Q: The target is a single-stranded DNA-binding protein: MYNTKTATINNEEFNSNYIPVGINDNITLKEVSVEKSPQGKDFLRVTFENEAGQTAEFTEWKNEKNMWIKTDADLQNKDNQQFGRIIQLINCFTTTPDVEINSFDEMIKWVKGILDPFIKDKKNLRLKVTYNKNGYTQVSKYGTYVEPMDVAESQIKLFKNDLLERPVKADAEKPADPLATNPMNVDTPVTEAKDVNELPF

The starting binder is a nanobody, numbered sequentially: QVQLVESGGGLVQAGGTLKLSCAASGSITSINGAAWYRQAPGKQRELVASIDSDGNAYYADSVKGRFTISKDNAENTLYLRMNSLKPEDTAVYYCKAEIPEERIDFDYWGQGTQVTVSS

Structure prediction before any mutation:
């Protein structure tokens, strides 16, 4: 049946494989994997799935010193926050055992070992999904991001920093002109959305 | 196979200027975050400068005011302009870039370029 009044333009094609941004119900754990980056670093990937087969994921990486993580104490704080995010997920299925794990590589293998048996259970979770700065959907890492559907009162919140609209990079922000080689003169990326209708969820 | 290639190193007298470049070879969509590191003989690799995905630049105290990191999004190229070079800036300089593949930012490292500052 072909009807000009019901014809549509599929502007949502590249979002059809991914869980939409926002707080999503009836999400299940799909996969927990320890993977290697192209340059050989191990990382954790955690994948979730909805009833339609759409996915969302997050990754965890070894924390290392940088401009934001300057001291051993800063590094330990980042490791504690990272483990806290992981414990949120584990606690959806079981009480997290008391543990002390001395390396990131051991920690992510341990996490996989704990979570893998629960994948077959298809336990329904509530999951927060946001855009990253590159316009891809991701599992949020802010605050409470995951919980069982059966909790008495949801603890998942939407914060002001949560990107619920696809960010737009300024493709024509600045020509490759030598006049703009000083970072103090670098134009800030344009943050105004040109067309919010490109993000219909 | 994405590779980062540094160029622009060499020998320079103290007080001189160099501009390092780091270009991605291969097919990439963007460079999201990036940094320059350096390693002098017998020392640990240290961060020199970084630039985040929003374009905010950060510098080690030892190079603040002398070095400038920048990123050319159209060319997918990272730069380090080094002014007022000192002998203690002598090192192999490495770029690091966060390059997205299938929605994940992966870290890539260059092979390094030698900078030698003579007194």
């Amino acid at each position: 049946m072909y009807n000009t009044k019901t014809a549509t333009i599929n502007n949502e094609e590249f979002n059809s494989n991914y869980i939409p941004v926002g707080i999503n119900d009836n999400i299940t754990l799909k996969e927990v994997s320890v993977e290697k980056s192209p340059q050989g670093k191990d990382f954790l990937r955690v994948t979730f799935e909805n009833e339609a087969g759409q996915t969302a994921e997050f990754t965890e990486w070894k924390n290392e010193k940088n401009m934001w993580i300057k001291t051993d104490a800063d590094l330990q704080n980042k490791d504690n926050q990272q483990f806290g995010r992981i414990i949120q997920l584990i606690n959806c299925f079981t009480t997290t055992p008391d543990v002390e794990i001395n390396s990131f590589d051991e920690m992510i293998k341990w996490v996989k070992g704990i979570l893998d048996p629960f994948i077959k259970d298809k336990k329904n979770l509530r999951l927060k999904v946001t855009y990253n700065k590159n316009g891809y959907t991701q599992v949020s890492k802010y605050g409470t991001y995951v919980e069982p559907m059966d909790v008495a009162e949801s603890q998942i919140k939407l914060f002001k920093n949560d990107l619920l609209e696809r960010p737009v990079k300024a493709d024509a922000e600045k020509p490759a002109d030598p006049l703009a080689t000083n970072p103090m003169n670098v134009d800030t990326p344009v943050t105004e959305a040109k067309d919010v209708n490109e993000l219909p969820f | 196979q994405v590779q980062l290639v540094e160029s622009g190193g060499g020998l320079v007298q103290a007080g001189g200027t160099l501009k390092l470049s780091c270009a991605a070879s291969g097919s990439i969509t963007s460079i999201n975050g990036a940094a320059w590191y350096r390693q002098a003989p017998g020392k640990q690799r240290e961060l020199v400068a970084s630039i985040d995905s929003d374009g905010n630049a950060y510098y080690a105290d030892s190079v603040k005011g002398r070095f400038t990191i920048s990123k050319d999004n159209a060319e997918n190229t990272l730069y380090l302009r080094m002014n007022s070079l000192k002998p203690e800036d002598t090192a192999v300089y490495y770029c690091k870039a966060e390059i997205p593949e299938e929605r994940i930012d992966f870290d890539y490292w260059g092979q390094g370029t030698q900078v030698t500052v003579s007194s």

How does it sit?

A: Structures and outcomes here come from prediction, not experiment. In the binder's CDR3, F106 nestles against target S37, P38, F43 and W61, Y108 against P38 and Q39, and I104 against T59. Binder R103 lies along target Y18 and Y136 and hydrogen-bonds to T137. Binder L47 meets target M67, and Y58 covers M67 and W68. Each step mutates the reference, the best design so far.

Q: Do D54F and F106L improve affinity?

A: No, predicted affinity drops sharply. Binder D54 has no steady contact, but F106 faces target F43 and W61, aromatics that may suit a ring better than leucine. The variant cannot be placed reliably, so its contacts are unknown.

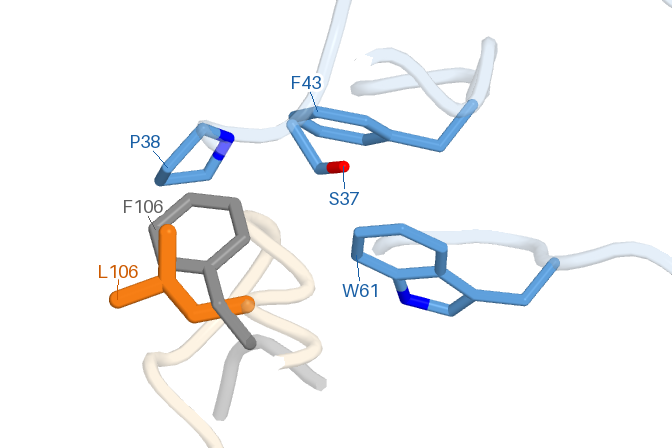
F106L overlaid on the earlier pose, old side chain gray and new orange, with target S37, P38, F43 and W61 blue. Only one of the repeated predictions is pictured each time, with dashes for its possible hydrogen bonds; only those that persist from model to model count as bonds in the text.

Q: Would S50L, S53P and Y108I tighten or loosen the grip?

A: Loosen it greatly, the model predicts, leaving no dependable pose. The binder's CDR2 serines only graze target M67 and K133. Proline constrains that loop, and isoleucine removes the ring against target P38; either might matter.

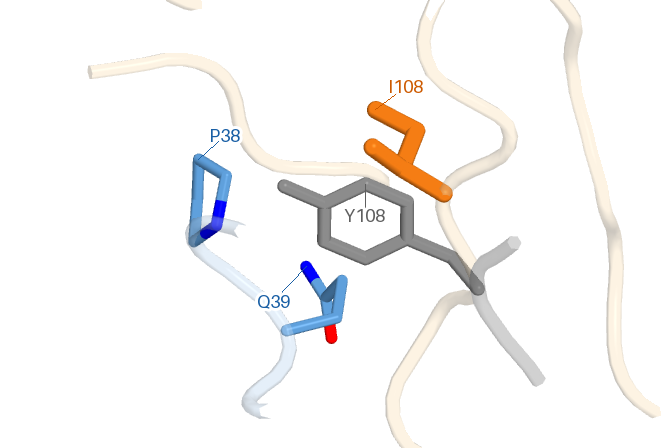
Y108I beside target P38 and Q39.

Q: How does the S50T, F106M variant compare with the reference?

A: It is predicted to fall far short, with its placement uncertain. Threonine is a modest change near target M67, while flexible methionine may poorly replace the binder's flat ring against target F43 and W61.

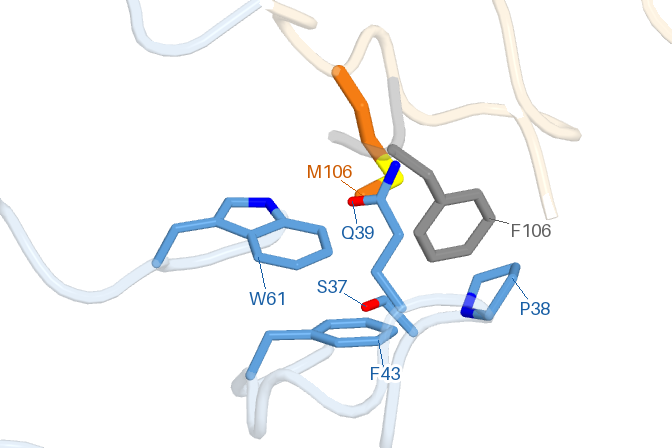
F106M with target S37, P38, F43 and W61.

Q: Explain what S53Y, R103Y and Y108T do to binding.

A: They severely impair predicted binding, and no clear pose emerges. The binder gains bulk near target K133, loses the arginine bonded to T137 and shrinks its side chain against P38. These effects cannot be separated.

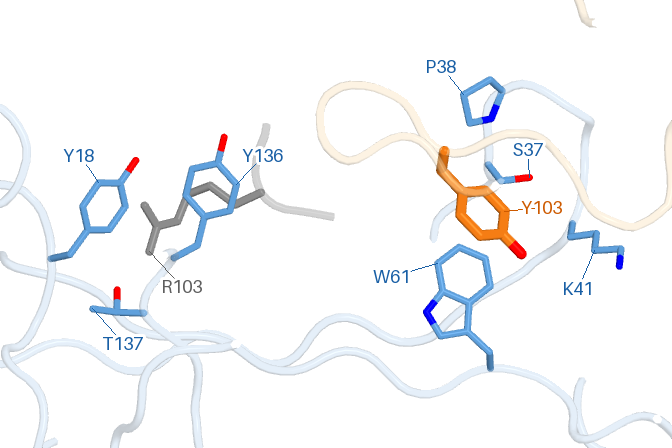
R103Y overlaid on the earlier pose, near target Y18, Y136 and T137.

Q: What happens to affinity with Y59L, F106L and Y108R?

A: Computed affinity falls steeply, with no trustworthy pose. Binder Y59 has no steady contact, but both rings flanking target P38 disappear, plausibly a costly loss because proline stacks well against aromatics.

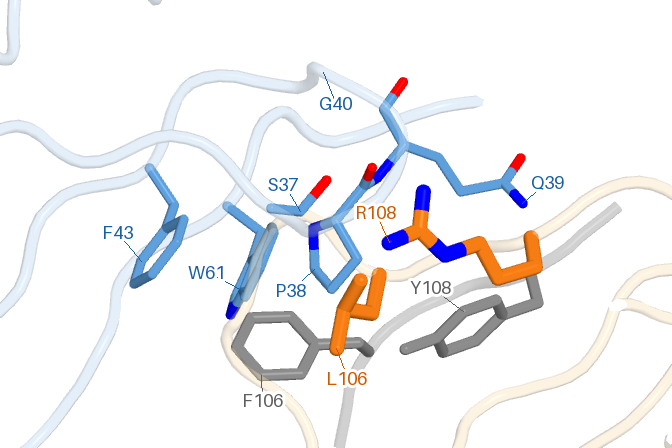
F106L and Y108R overlaid on the earlier pose, around target P38, Q39, F43 and W61.

Q: Is affinity improved by S50Y, A57V and F106L?

A: No, predicted affinity plunges and the pose is unresolved. Binder S50 only brushes target M67, and A57 has no regular partner. Losing the F106 ring is again a suspect, though never tested alone.

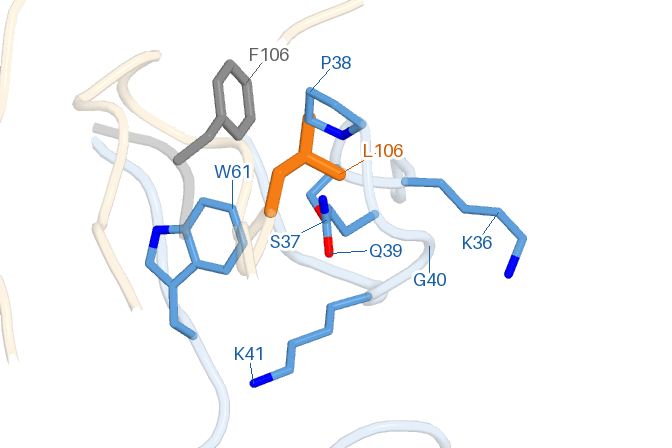
F106L overlaid on the earlier pose, near target S37, P38 and W61.

Q: Do A57S, E102D, R103V and D107N tighten or loosen the hold?

A: They are expected to loosen it drastically, without a settled pose. Binder A57 and E102 lack steady contacts. Valine cannot reproduce arginine's side-chain bonding to target T137, and D107N removes a negative charge near target K41.

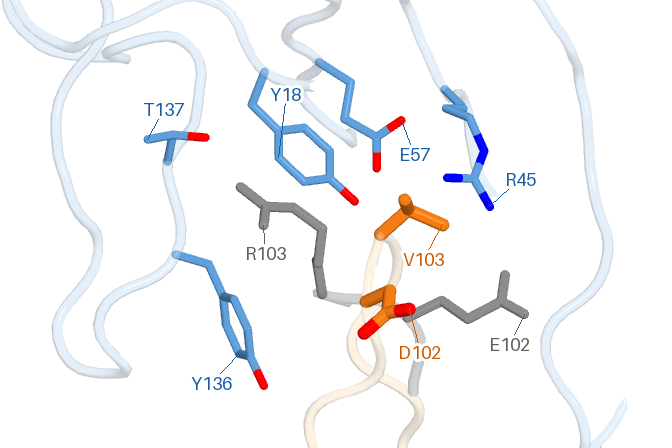
R103V and E102D overlaid on the earlier pose, with target Y18, Y136 and T137.

Q: How does R103W, D105Y, Y108H measure up?

A: Far below the reference in predicted affinity, with no credible placement. Binder D105 only skims target W61 and N134. Bulky rings there and at 103 might crowd CDR3, while histidine offers target P38 less surface.

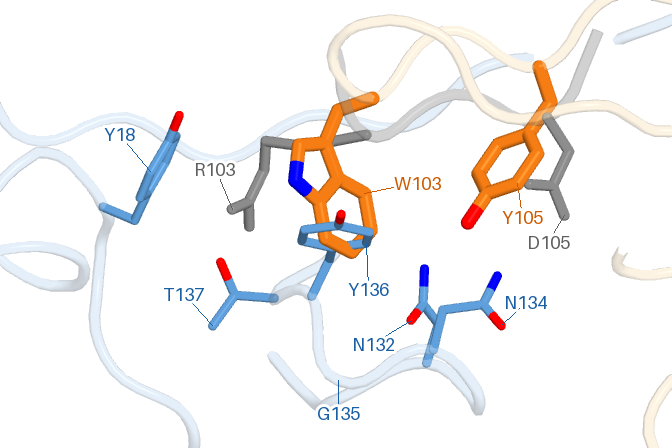
R103W and D105Y overlaid on the earlier pose, near target Y18, N134 and Y136.

Q: What do S53G, Y58F and R103L do to binding?

A: They badly impair modelled binding, leaving the pose undetermined. The binder loses hydroxyls near target K133 and the M67/W68 patch, and leucine offers target T137 no polar group.

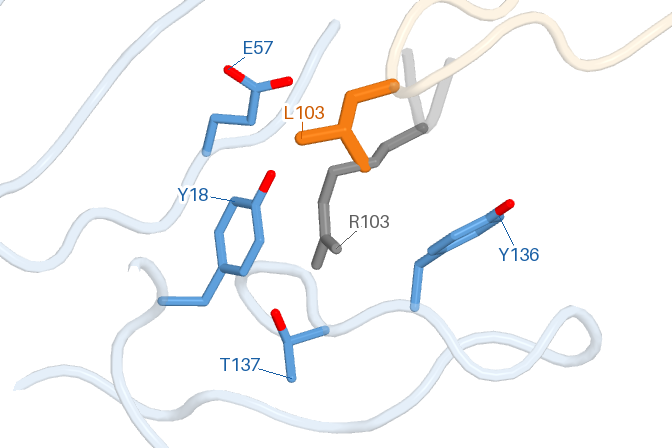
R103L overlaid on the earlier pose, with target Y18, Y136 and T137.

Q: What happens when Y59L and R103I are introduced?

A: Predicted affinity falls heavily, again without a reliable pose. Binder Y59 makes no steady contact, so suspicion rests on exchanging R103, bonded to target T137, for a nonpolar residue.

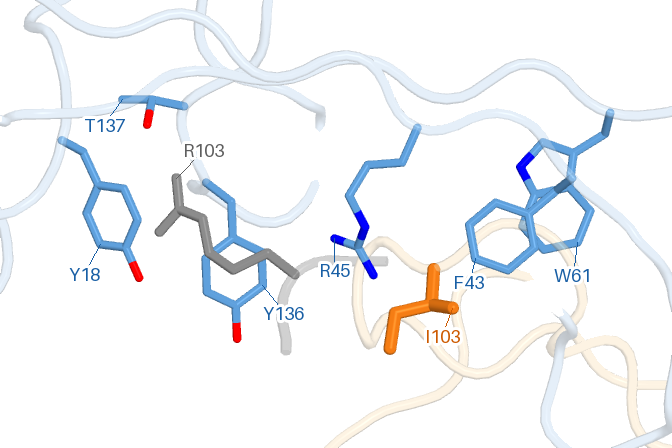
R103I overlaid on the earlier pose, near target Y18, Y136 and T137.

Q: Do S53N, E98D and D107E raise affinity?

A: Yes, predicted affinity improves, and this becomes the reference. Binder E107 forms a salt bridge with target K41, which the shorter aspartate only grazed. As the pose shifts, binder N53 and D105 hydrogen-bond to target N134, and N32 rests against it. Binder D98 just brushes target P200. The new polar pairings probably share the credit.

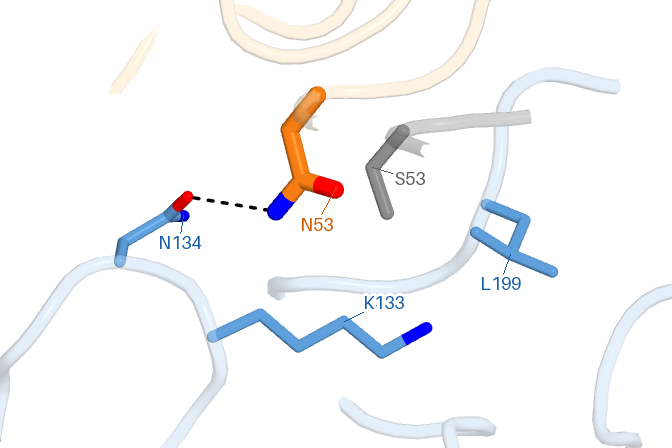
S53N beside target K133 and N134.

Q: Would G33D and Y58A tighten or loosen the grip?

A: Tighten it, by prediction, so both carry forward. Binder A58 keeps only a light touch on target M67, where tyrosine covered M67 and W68. In CDR1, D33 loses glycine's faint contact with target P200. The binder docks differently, and these contacts do not explain the gain.

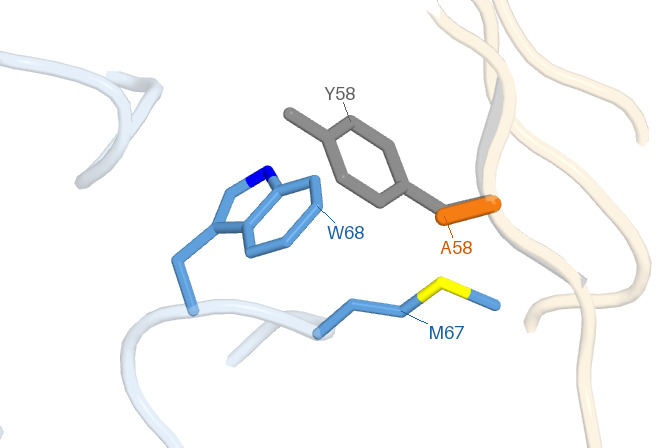
Y58A with target M67 and W68, the old binder overlaid on the new pose.

Q: How does I28V, D52L, N53S, E102G compare?

A: It is predicted to outperform the reference and replaces it, with a shifted pose. Binder L52 meets target W68, which aspartate did not, plausibly a useful hydrophobic match. Binder 53 trades a now faint contact with target N134 for one with K133, 102 still skims target Y136, and 28 stays uninvolved.

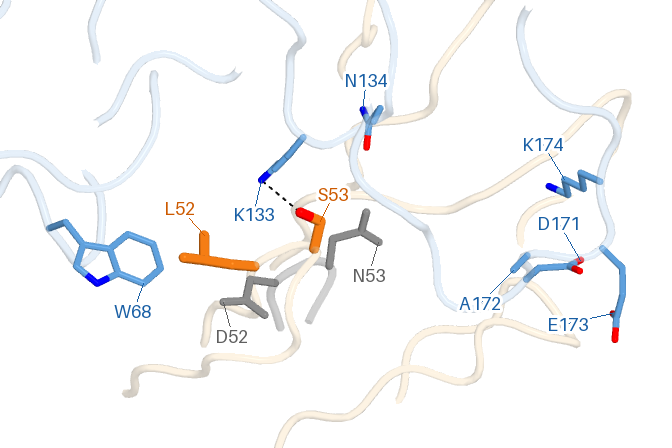
N53S and D52L with target W68, K133 and N134.

Q: Explain the effect of S50F, S53E and I104D.

A: They impair predicted binding. In a different pose, binder E53 forms salt bridges with target K133 and K169, and D104 with R45. But D104 gives up isoleucine's contact with target F43 and T59 and approaches the like-charged E57, which may outweigh those gains. Binder F50 meets target M67, whereas serine met W68.

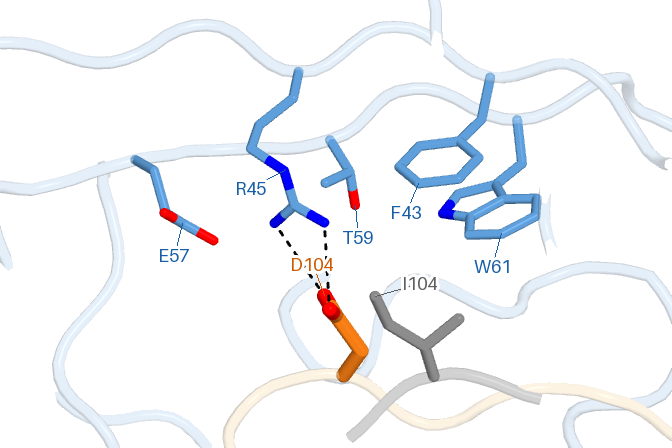
I104D among target F43, R45, E57 and T59.

Q: What happens to affinity with S53Q, Y59H and R103N?

A: Computed affinity rises, making this the reference. The pose shifts, and binder Q53 extends along target K133 to hydrogen-bond with N134. Binder N103 gives up target Y18 and T137 but keeps Y136 and hydrogen-bonds to E57, so a small polar residue seems workable here. Binder H59, like tyrosine, only grazes target M67.

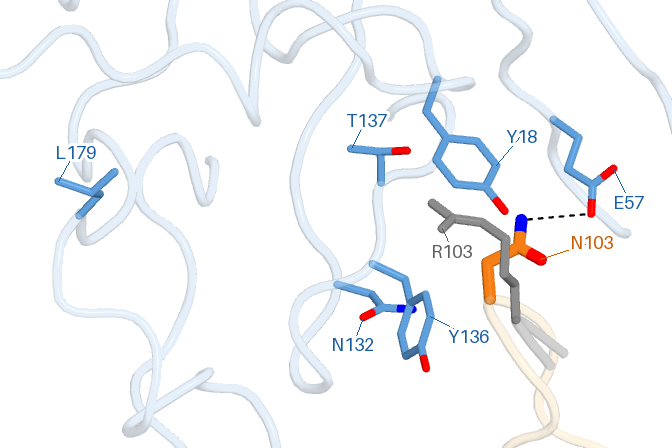
R103N with target Y18, E57, Y136 and T137.

Q: Do S50W and N103R improve affinity?

A: No, predicted affinity drops. Binder R103 regains target Y18 and T137 at the expense of E57, and D33 pairs with target K133. Yet binder 50 switches from target W68 to M67, while L47, L52 and A58 lose their respective contacts with N66, W68 and M67. Tryptophan's bulk may displace this face, though arginine could contribute.

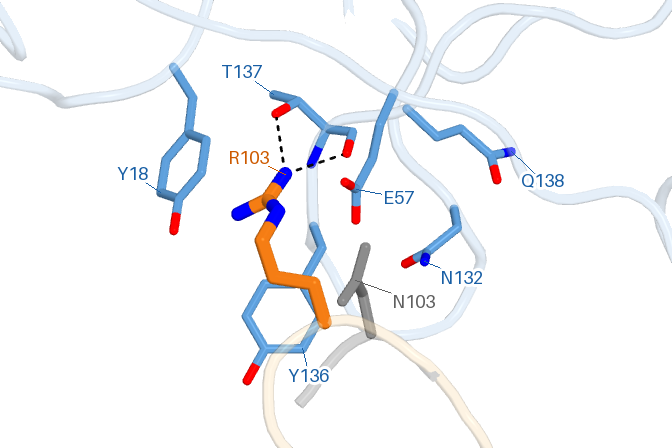
N103R with target Y18, E57, Y136 and T137.

Q: Would S30K, N32F and Y108L tighten or loosen the hold?

A: Loosen it considerably, the model predicts, in a different pose. Binder K30 loses serine's light contact with target N134, while F32 goes from asparagine's glancing touch to resting against N134 and Y136. Binder L108 still meets target P38 and Q39, so the contacts leave this large loss unexplained.

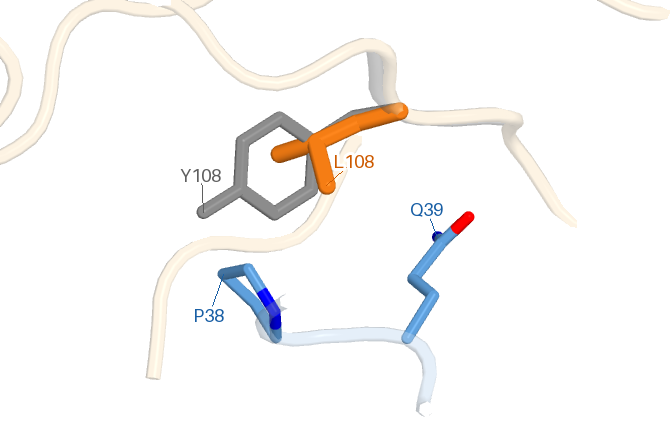
Y108L with target P38 and Q39, the old binder overlaid on the new pose.

Q: Which design is best overall?

A: The one from the S53Q, Y59H, R103N step, with a confidently modelled interface and far better predicted binding than the start: QVQLVESGGGLVQAGGTLKLSCAASGSVTSINDAAWYRQAPGKQRELVASILQDGNAAHADSVKGRFTISKDNAENTLYLRMNSLKPEDTAVYYCKADIPEGNIDFEYWGQGTQVTVSS

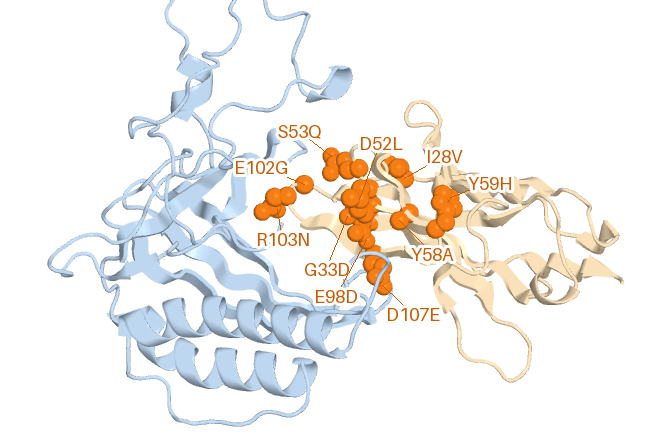
The final complex, target pale blue and binder pale orange, with side chains that differ from the start as orange spheres.

Q: What does this target want from a binder?

A: The predictions favor a CDR3 with aromatic F106 against target S37, P38, F43 and W61, Y108 against P38 and Q39, and hydrophobic I104 on T59. Around these go polar partners: binder E107 for target K41, N103 for E57, and Q53 for N134. The backbone of binder W109 also bonds to target Q39. The target's N66, M67 and W68 loop appears to suit small or aliphatic side chains, supplied by binder L47, S50, L52 and A58.

The predictions disfavor variants that replace F106 or Y108, enlarge binder 50, put hydrophobic or aromatic residues at 103, or bring an acid at 104 near target E57. Every mutation comes with others, so each preference remains an inference.